The binder covers a patch of inositol-phosphate phosphatase where an exposed strand runs beside a largely nonpolar face formed by helices. A strand like this offers backbone hydrogen bonds to a partner strand, while the helices offer places for side chains to pack.

The target sequence is: MASASAGLRGPRFDPPEAAAVYGIGAWRNGRRIKCSRTQTIEDSVLATGFPFRDFSFAGQYMPMLDDGIKRARGVRRMGAAALDLSWTACGRYDGYWEMGLAPWDVAAGTLILREAGGTCTDMHKLDPWPIGGRVVAGNHAIERALHDMIAPHLAKPG

The starting design, a 63-residue minibinder, is: MKTTVKYDKKTKTLTVSIDGKDVLSAPASDRGVRSRIVRVGDDVYLVKAVMDDDDVLASVTKL

A model of the two together, with the target as the first chain:
Amino acid sequence: MASASAGLRGPRFDPPEAAAVYGIGAWRNGRRIKCSRTQTIEDSVLATGFPFRDFSFAGQYMPMLDDGIKRARGVRRMGAAALDLSWTACGRYDGYWEMGLAPWDVAAGTLILREAGGTCTDMHKLDPWPIGGRVVAGNHAIERALHDMIAPHLAKPG
Amino acid sequence: MKTTVKYDKKTKTLTVSIDGKDVLSAPASDRGVRSRIVRVGDDVYLVKAVMDDDDVLASVTKL
């Protein structure tokens, strides 16, 4: 099991394992990018989207959105998960969450965000890759804060 | 290892090169996600791009 650096502050120490992420970098329009350094939801511009493909998520999602709208500096939607994750990677958004996504909706954006120094995880924290389509993303501070914001509204994993 | 990622605003073309070899070249008008697994020398890389007319993003990961 790859070690987790959860709870560490400051620069991350990541071992260069063959199966681990050997980050070369992320670019937007030919320029090297990094995620933002914003520390709190209250200072954040967040991205999200309504899970229109599966309304069974609505009871969980709507309270999350209410919290986001009331707390963040802004909540935005660009129309595609890959773009929302990519804009998080370049610091235009500070964080992102969405439910009901297919794995292919998030795959490229997840890699780009991780190469930009961010993190992208499953809402239930059961899988280090969010292949189940319930995504939380951002720099490490905002990803943790988003998990805290959404956790009271999640149904039990099942 | 030298990775360069260039976006030519005139031609709207993304080019990713690893050690002087162009491993991905595509116009931004080809909207969507592109993936390439490429070998350069003894190393293998995963190159990903997300393309929209207004935004072109790329990542390079050594496998």

Every structure and every change in binding described here comes from computer prediction, with no laboratory measurement behind it.

At the start, the binder's sixth strand pairs with the target's backbone from Y22 to N29. Its first strand lies over the target's I24, W27 and N29, and its fifth faces the helix carrying A108, L111 and I112. Each round makes one substitution in the best design so far and is compared with that design.

Round 1 tries A58→L, and its predicted effect is to weaken binding. The binder's A58 sits in the sixth strand, hydrogen-bonded through its backbone to the target's W27. With leucine there is no reliable placement of the binder. The larger side chain may crowd the paired strands, and the starting design stays.

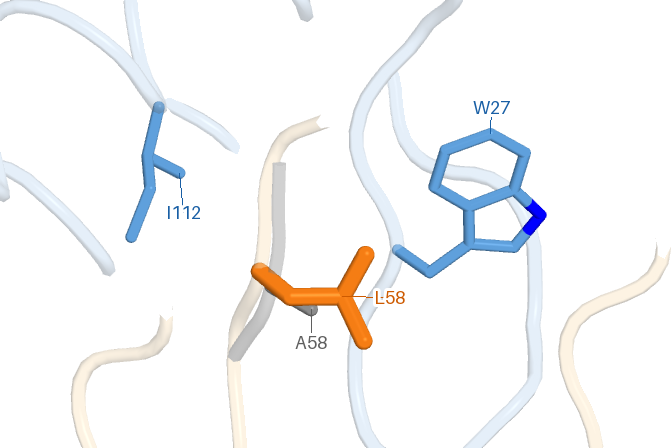
A58→L near the target's W27 and I112, with the old side chain gray, the new one orange and target residues blue. These views use one predicted model apiece and draw its polar contacts as dashes; the text goes by what most predictions agree on, which may be fewer bonds.

Introducing T61→I in round 2 is expected to lower binding. Further along the same strand, the binder's T61 hydrogen-bonds to the target's E115. Isoleucine keeps the branched shape but has no hydroxyl to offer a carboxylate. That plausibly explains the decline, although the variant's position is too uncertain to show it.

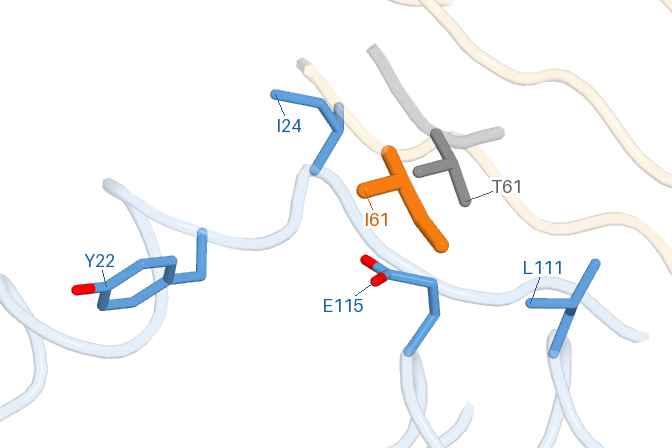
T61→I with the target's Y22, I24, L111 and E115.

In round 3, the D55→Y variant shows poorer predicted binding. From the loop before the sixth strand, the binder's D55 makes a salt bridge with the target's R28 and a hydrogen bond to W87. Tyrosine removes the negative charge and adds a bulky ring, and no dependable arrangement of the complex emerges.

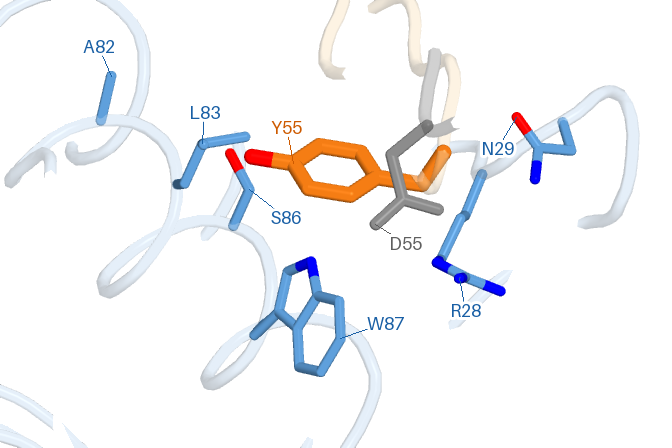
D55→Y, laid onto the earlier design's pose, near the target's R28, N29 and W87.

For K62→V, in round 4, computed binding is about steady. The binder's K62 packs against the target's I24 and forms a backbone hydrogen bond with Y22, a bond that needs no particular side chain. The variant cannot be placed with confidence, so whether valine preserves these contacts is unclear. Lysine stays.

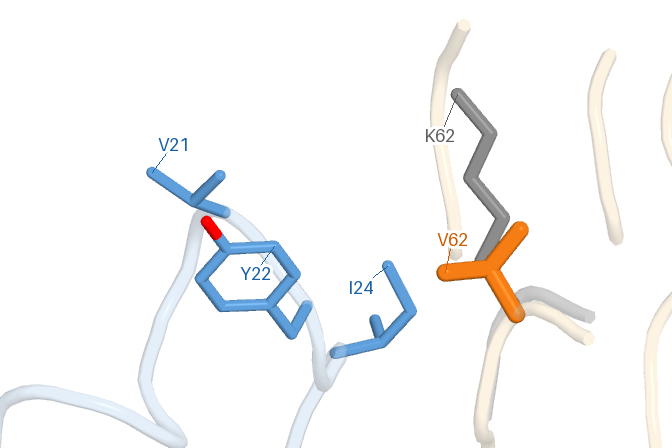
K62→V beside the target's V21, Y22 and I24.

What K48→V does in round 5 is strengthen predicted binding greatly. In the fifth strand, the binder's K48 lies against the target's A108 and L111. Valine keeps the contact with A108, and the binder's L46 now reaches L111. A likely reason for the gain is that a long, charged side chain is costly to bury against a nonpolar helix, whereas valine is compact, hydrophobic and well suited to a strand. This becomes the best design so far.

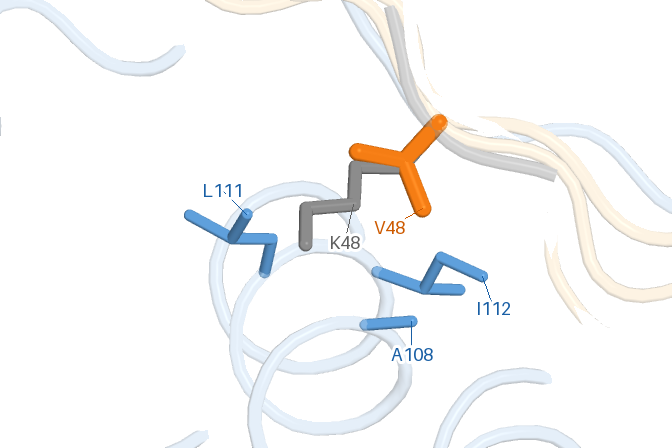
K48→V, with the old binder laid onto the new pose, facing the target's A108, L111 and I112.

Introducing D55→L in round 6 is predicted to lower binding sharply. Leucine resembles aspartate in shape but can neither pair with the target's R28 nor hydrogen-bond to W87 through its side chain. The binder has no trustworthy pose, and the result suggests that shape alone is insufficient here. Aspartate is retained.

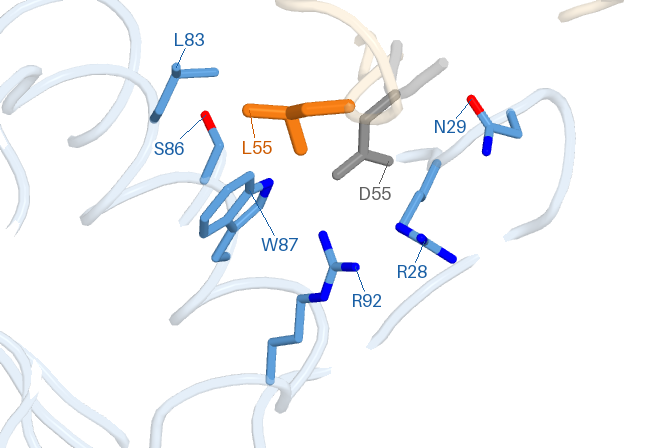
D55→L, laid onto the earlier design's pose, near the target's R28, N29 and W87.

The Y7→W variant of round 7 shows far better modelled binding. Both rings pack against the target's N29 from the binder's first strand, but tryptophan offers a broader surface. The surroundings adjust too: the binder's L14 reaches N29, V48 reaches L111 and S59 reaches A26, while T3 leaves I24 and D55 loses its bond to W87. The larger ring may seat this edge of the binder more fully. The best design so far now carries K48→V/Y7→W.

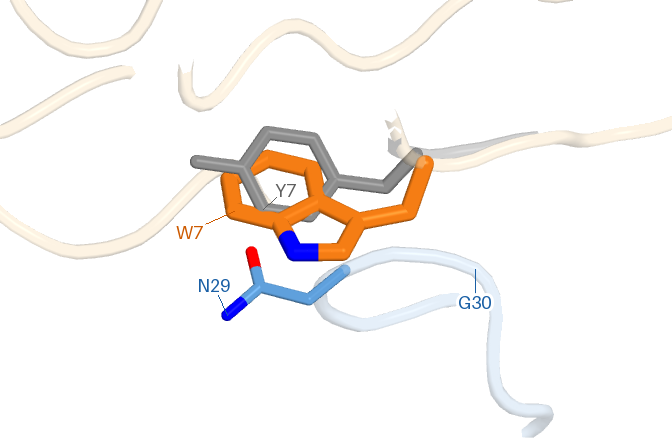
Y7→W beside the target's N29 and G30.

For D55→S, in round 8, predicted binding is lower. The binder's D55 now has its salt bridge with the target's R28 and a hydrogen bond to N29, whereas serine only grazes those residues. Because even a small polar replacement falls short, the charge and reach of the carboxylate appear to matter. The substitution is dropped.

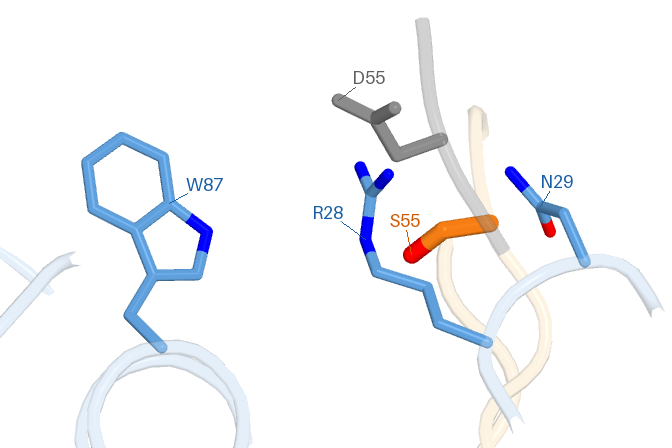
D55→S with the target's R28, N29 and W87.

Round 9 tries V50→I, which weakens computed binding. The binder's V50, in the fifth strand, nestles among the target's A82, L83 and I112. Isoleucine keeps A82 and I112 but trades L83 for A108. The binder's V48 also loses I112, D52 loses L83 and L14 loses N29, as though the extra carbon nudges the sheet out of place. Valine stays.

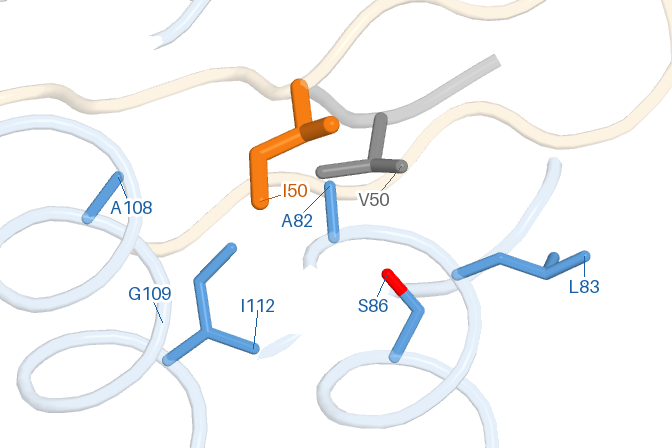
V50→I among the target's A82, L83, A108 and I112.

Introducing D55→R in round 10 is expected to reduce binding greatly. It puts a long, positive side chain where aspartate pairs with the target's positive R28 and hydrogen-bonds to N29. Repulsion is a reasonable inference, though the prediction settles on no clear binding arrangement. The design keeps D55.

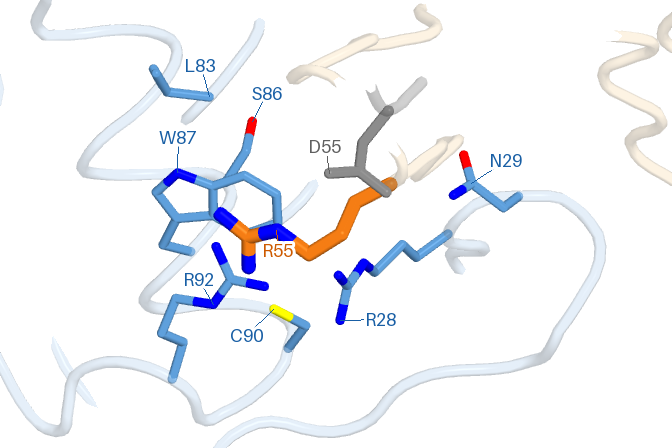
D55→R, laid onto the earlier design's pose, near the target's R28, N29 and R92.

In round 11, the L57→A variant shows much poorer predicted binding. The binder's L57 projects from the sixth strand to pack against the target's R28, S86 and C90. Alanine touches only I112, and the binder's V48 loses L111 and I112. New contacts elsewhere, including those of T3 and K62 with the target's I24, do not make up the difference. Alanine probably leaves the space between the target's strand and helix underfilled, and leucine is kept.

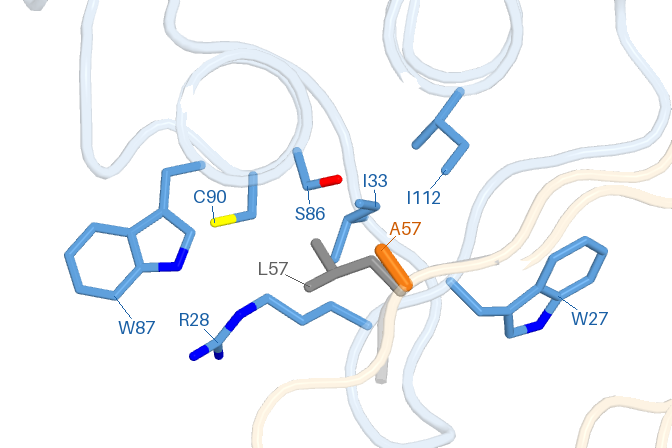
L57→A with the target's R28, S86, C90 and I112.

For W7→F, in round 12, modelled binding is far lower. Tryptophan rests on the target's N29, but phenylalanine makes no lasting contact with the target. The binder's L14, L46 and S59 also lose their contacts with N29, L111 and A26, respectively. Since tyrosine also trails tryptophan, being aromatic seems insufficient, and the larger ring remains.

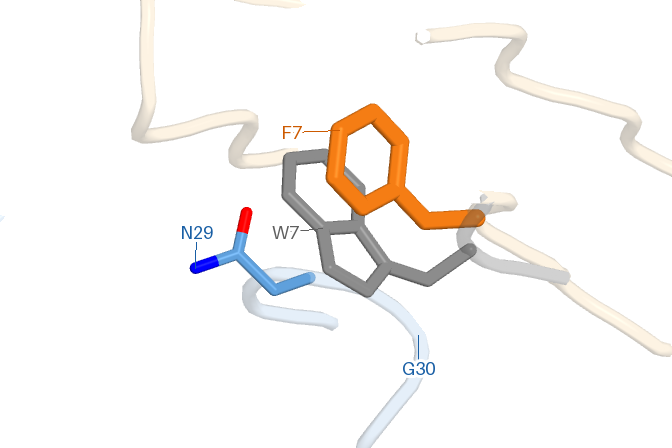
W7→F beside the target's N29 and G30.

What V50→E does to predicted binding in round 13 is weaken it severely. Where valine packs against the target's A82, L83 and I112, glutamate merely brushes A82, A108, G109 and I112. The binder's V48 again comes away from L111 and I112. A carboxylate is probably hard to accommodate in this snug, nonpolar spot, and the substitution is set aside.

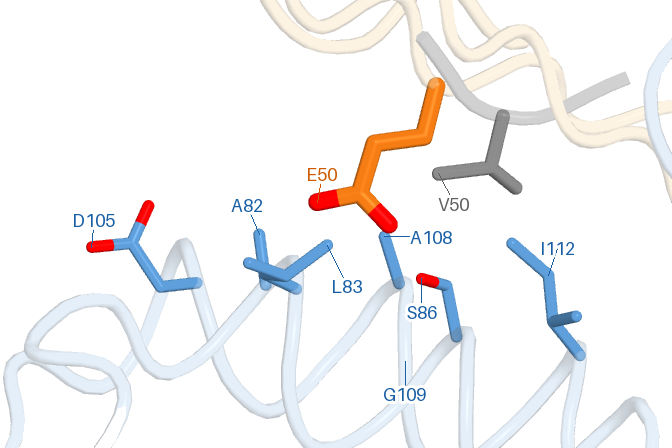
V50→E among the target's A82, L83, A108, G109 and I112.

Introducing L57→Y in round 14 leaves expected binding roughly intact. Tyrosine keeps leucine's contacts with the target's R28, S86 and C90, adds packing against W87 and I112, and hydrogen-bonds to W87 and R92. Meanwhile the binder's K62 loses a backbone bond it has acquired with the target's V21. The site seems to have room for a ring, but more contacts do not necessarily bring a gain. Leucine stays.

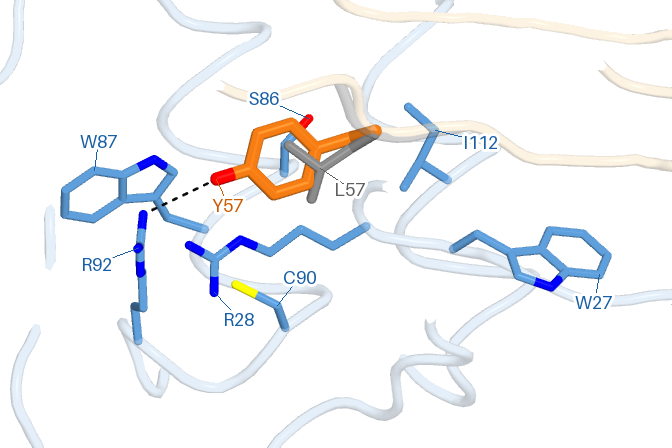
L57→Y with the target's R28, S86, W87, C90, R92 and I112.

The V48→P variant of round 15 shows essentially unchanged predicted binding. Proline packs against the target's A108, L111 and I112 just as valine does, with small gains and losses elsewhere. It usually disrupts strands because it lacks a backbone NH, so its tolerance here may reflect its compact, nonpolar shape. With no clear advantage, it is not adopted.

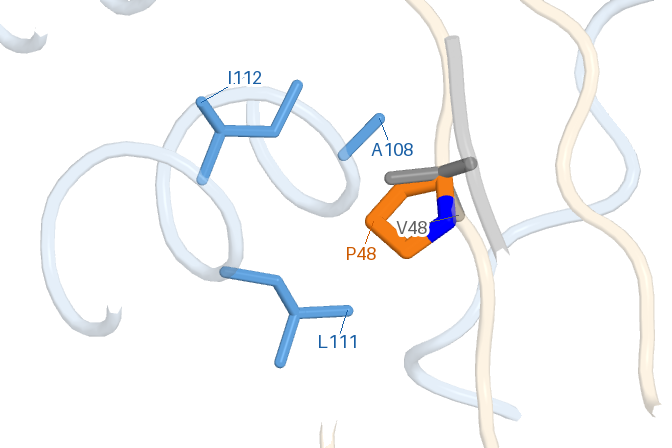
V48→P facing the target's A108, L111 and I112.

For L63→V, in round 16, computed binding is lower. At the binder's C-terminus, L63 packs against the target's F13, while the shorter valine only skims A20. Farther off, the binder's V48 loses L111 and I112. These contacts do not establish which loss matters, and leucine is retained.

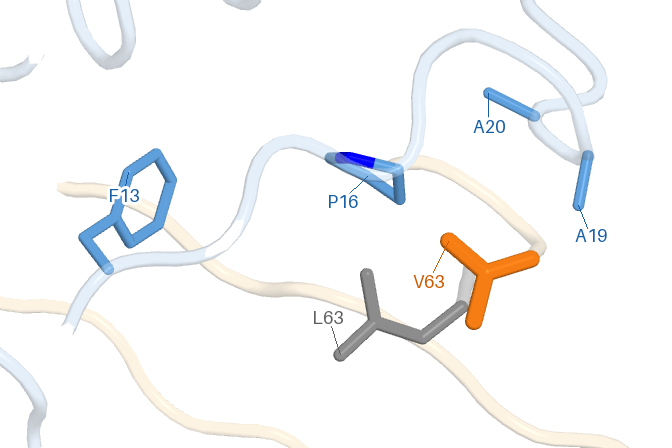
L63→V near the target's F13, P16, A19 and A20.

Round 17 tries V48→I, and the predicted effect is weaker binding. Isoleucine touches the same target residues as valine, namely A108, L111 and I112, while the binder's distant K62 loses its backbone bond to V21. The local contacts do not explain the decline, although a preference for compact side chains would fit the results with lysine and proline too. Valine stays.

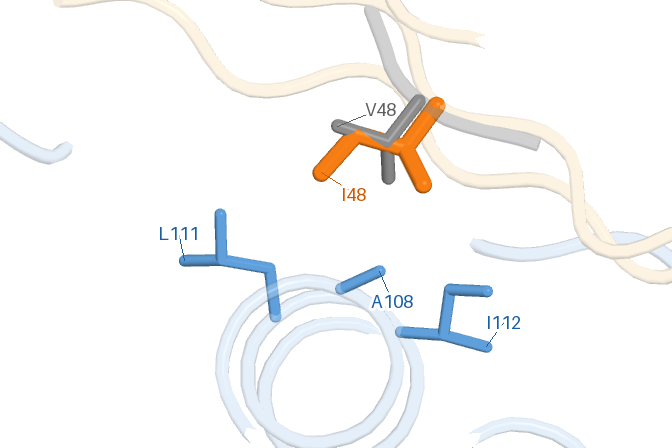
V48→I facing the target's A108, L111 and I112.

Introducing L63→Q in round 18 is predicted to leave binding about where it is. Glutamine gives up the target's F13 and finds no stable partner. The binder's T61 and K62 lose contacts with Y22 and V21, while M1 and T3 gain contacts with the target's G23. Touching F13 therefore looks dispensable, and its loss alone is unlikely to explain the valine result. The substitution is not carried forward.

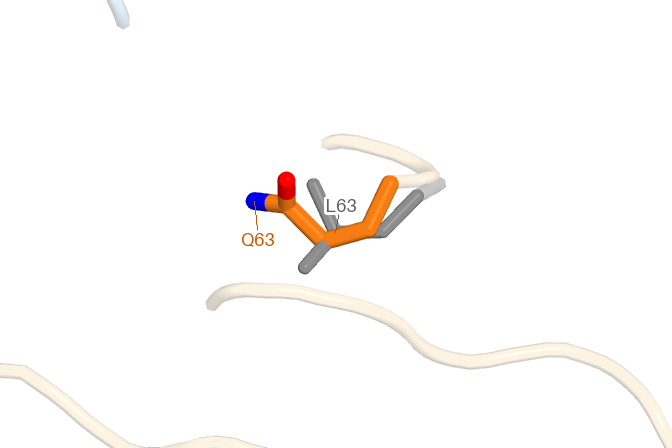
L63→Q, with the old binder laid onto the new pose and no target residue close enough to draw.

The best design overall is the one from round 7, carrying K48→V/Y7→W. Its predicted binding is far better than that of the starting design, and its interface is modelled with confidence.

Its sequence is: MKTTVKWDKKTKTLTVSIDGKDVLSAPASDRGVRSRIVRVGDDVYLVVAVMDDDDVLASVTKL

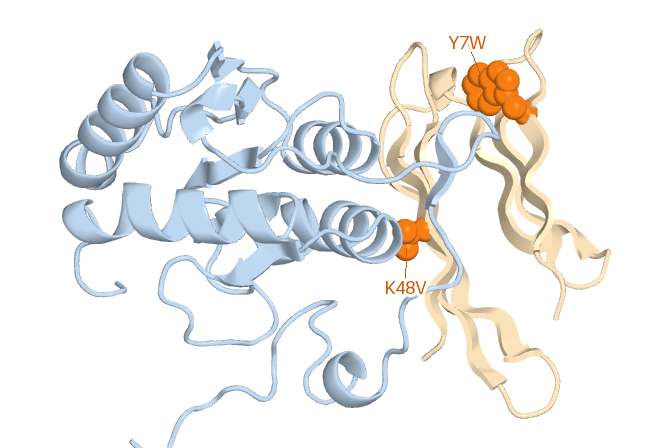
The whole final complex, with the target pale blue, the binder pale orange and the side chains changed by K48→V/Y7→W as orange spheres.

For this target, the predictions favor a binder strand that pairs with the exposed backbone from V21 to N29, supported by close packing on either side. Within that binder strand, position 57 needs enough bulk to reach the target's R28, S86 and C90, and either leucine or tyrosine serves. Alanine at 58 and threonine at 61, which bonds to the target's E115, are preferred to the larger nonpolar replacements, though each is tested only once, in the starting design.

Against the target's helices, the predictions favor compact nonpolar side chains: valine at binder positions 48 and 50, with proline tolerated at 48. Near the target's N29 they favor tryptophan at binder position 7, and beside R28 they favor aspartate at 55 over every alternative tried. Binder positions 62 and 63 appear less demanding, although valine at 63 fares worse. The things to avoid are charge or extra bulk at 48 and 50, a smaller ring at 7, too small a side chain at 57, and loss or reversal of the negative charge at 55.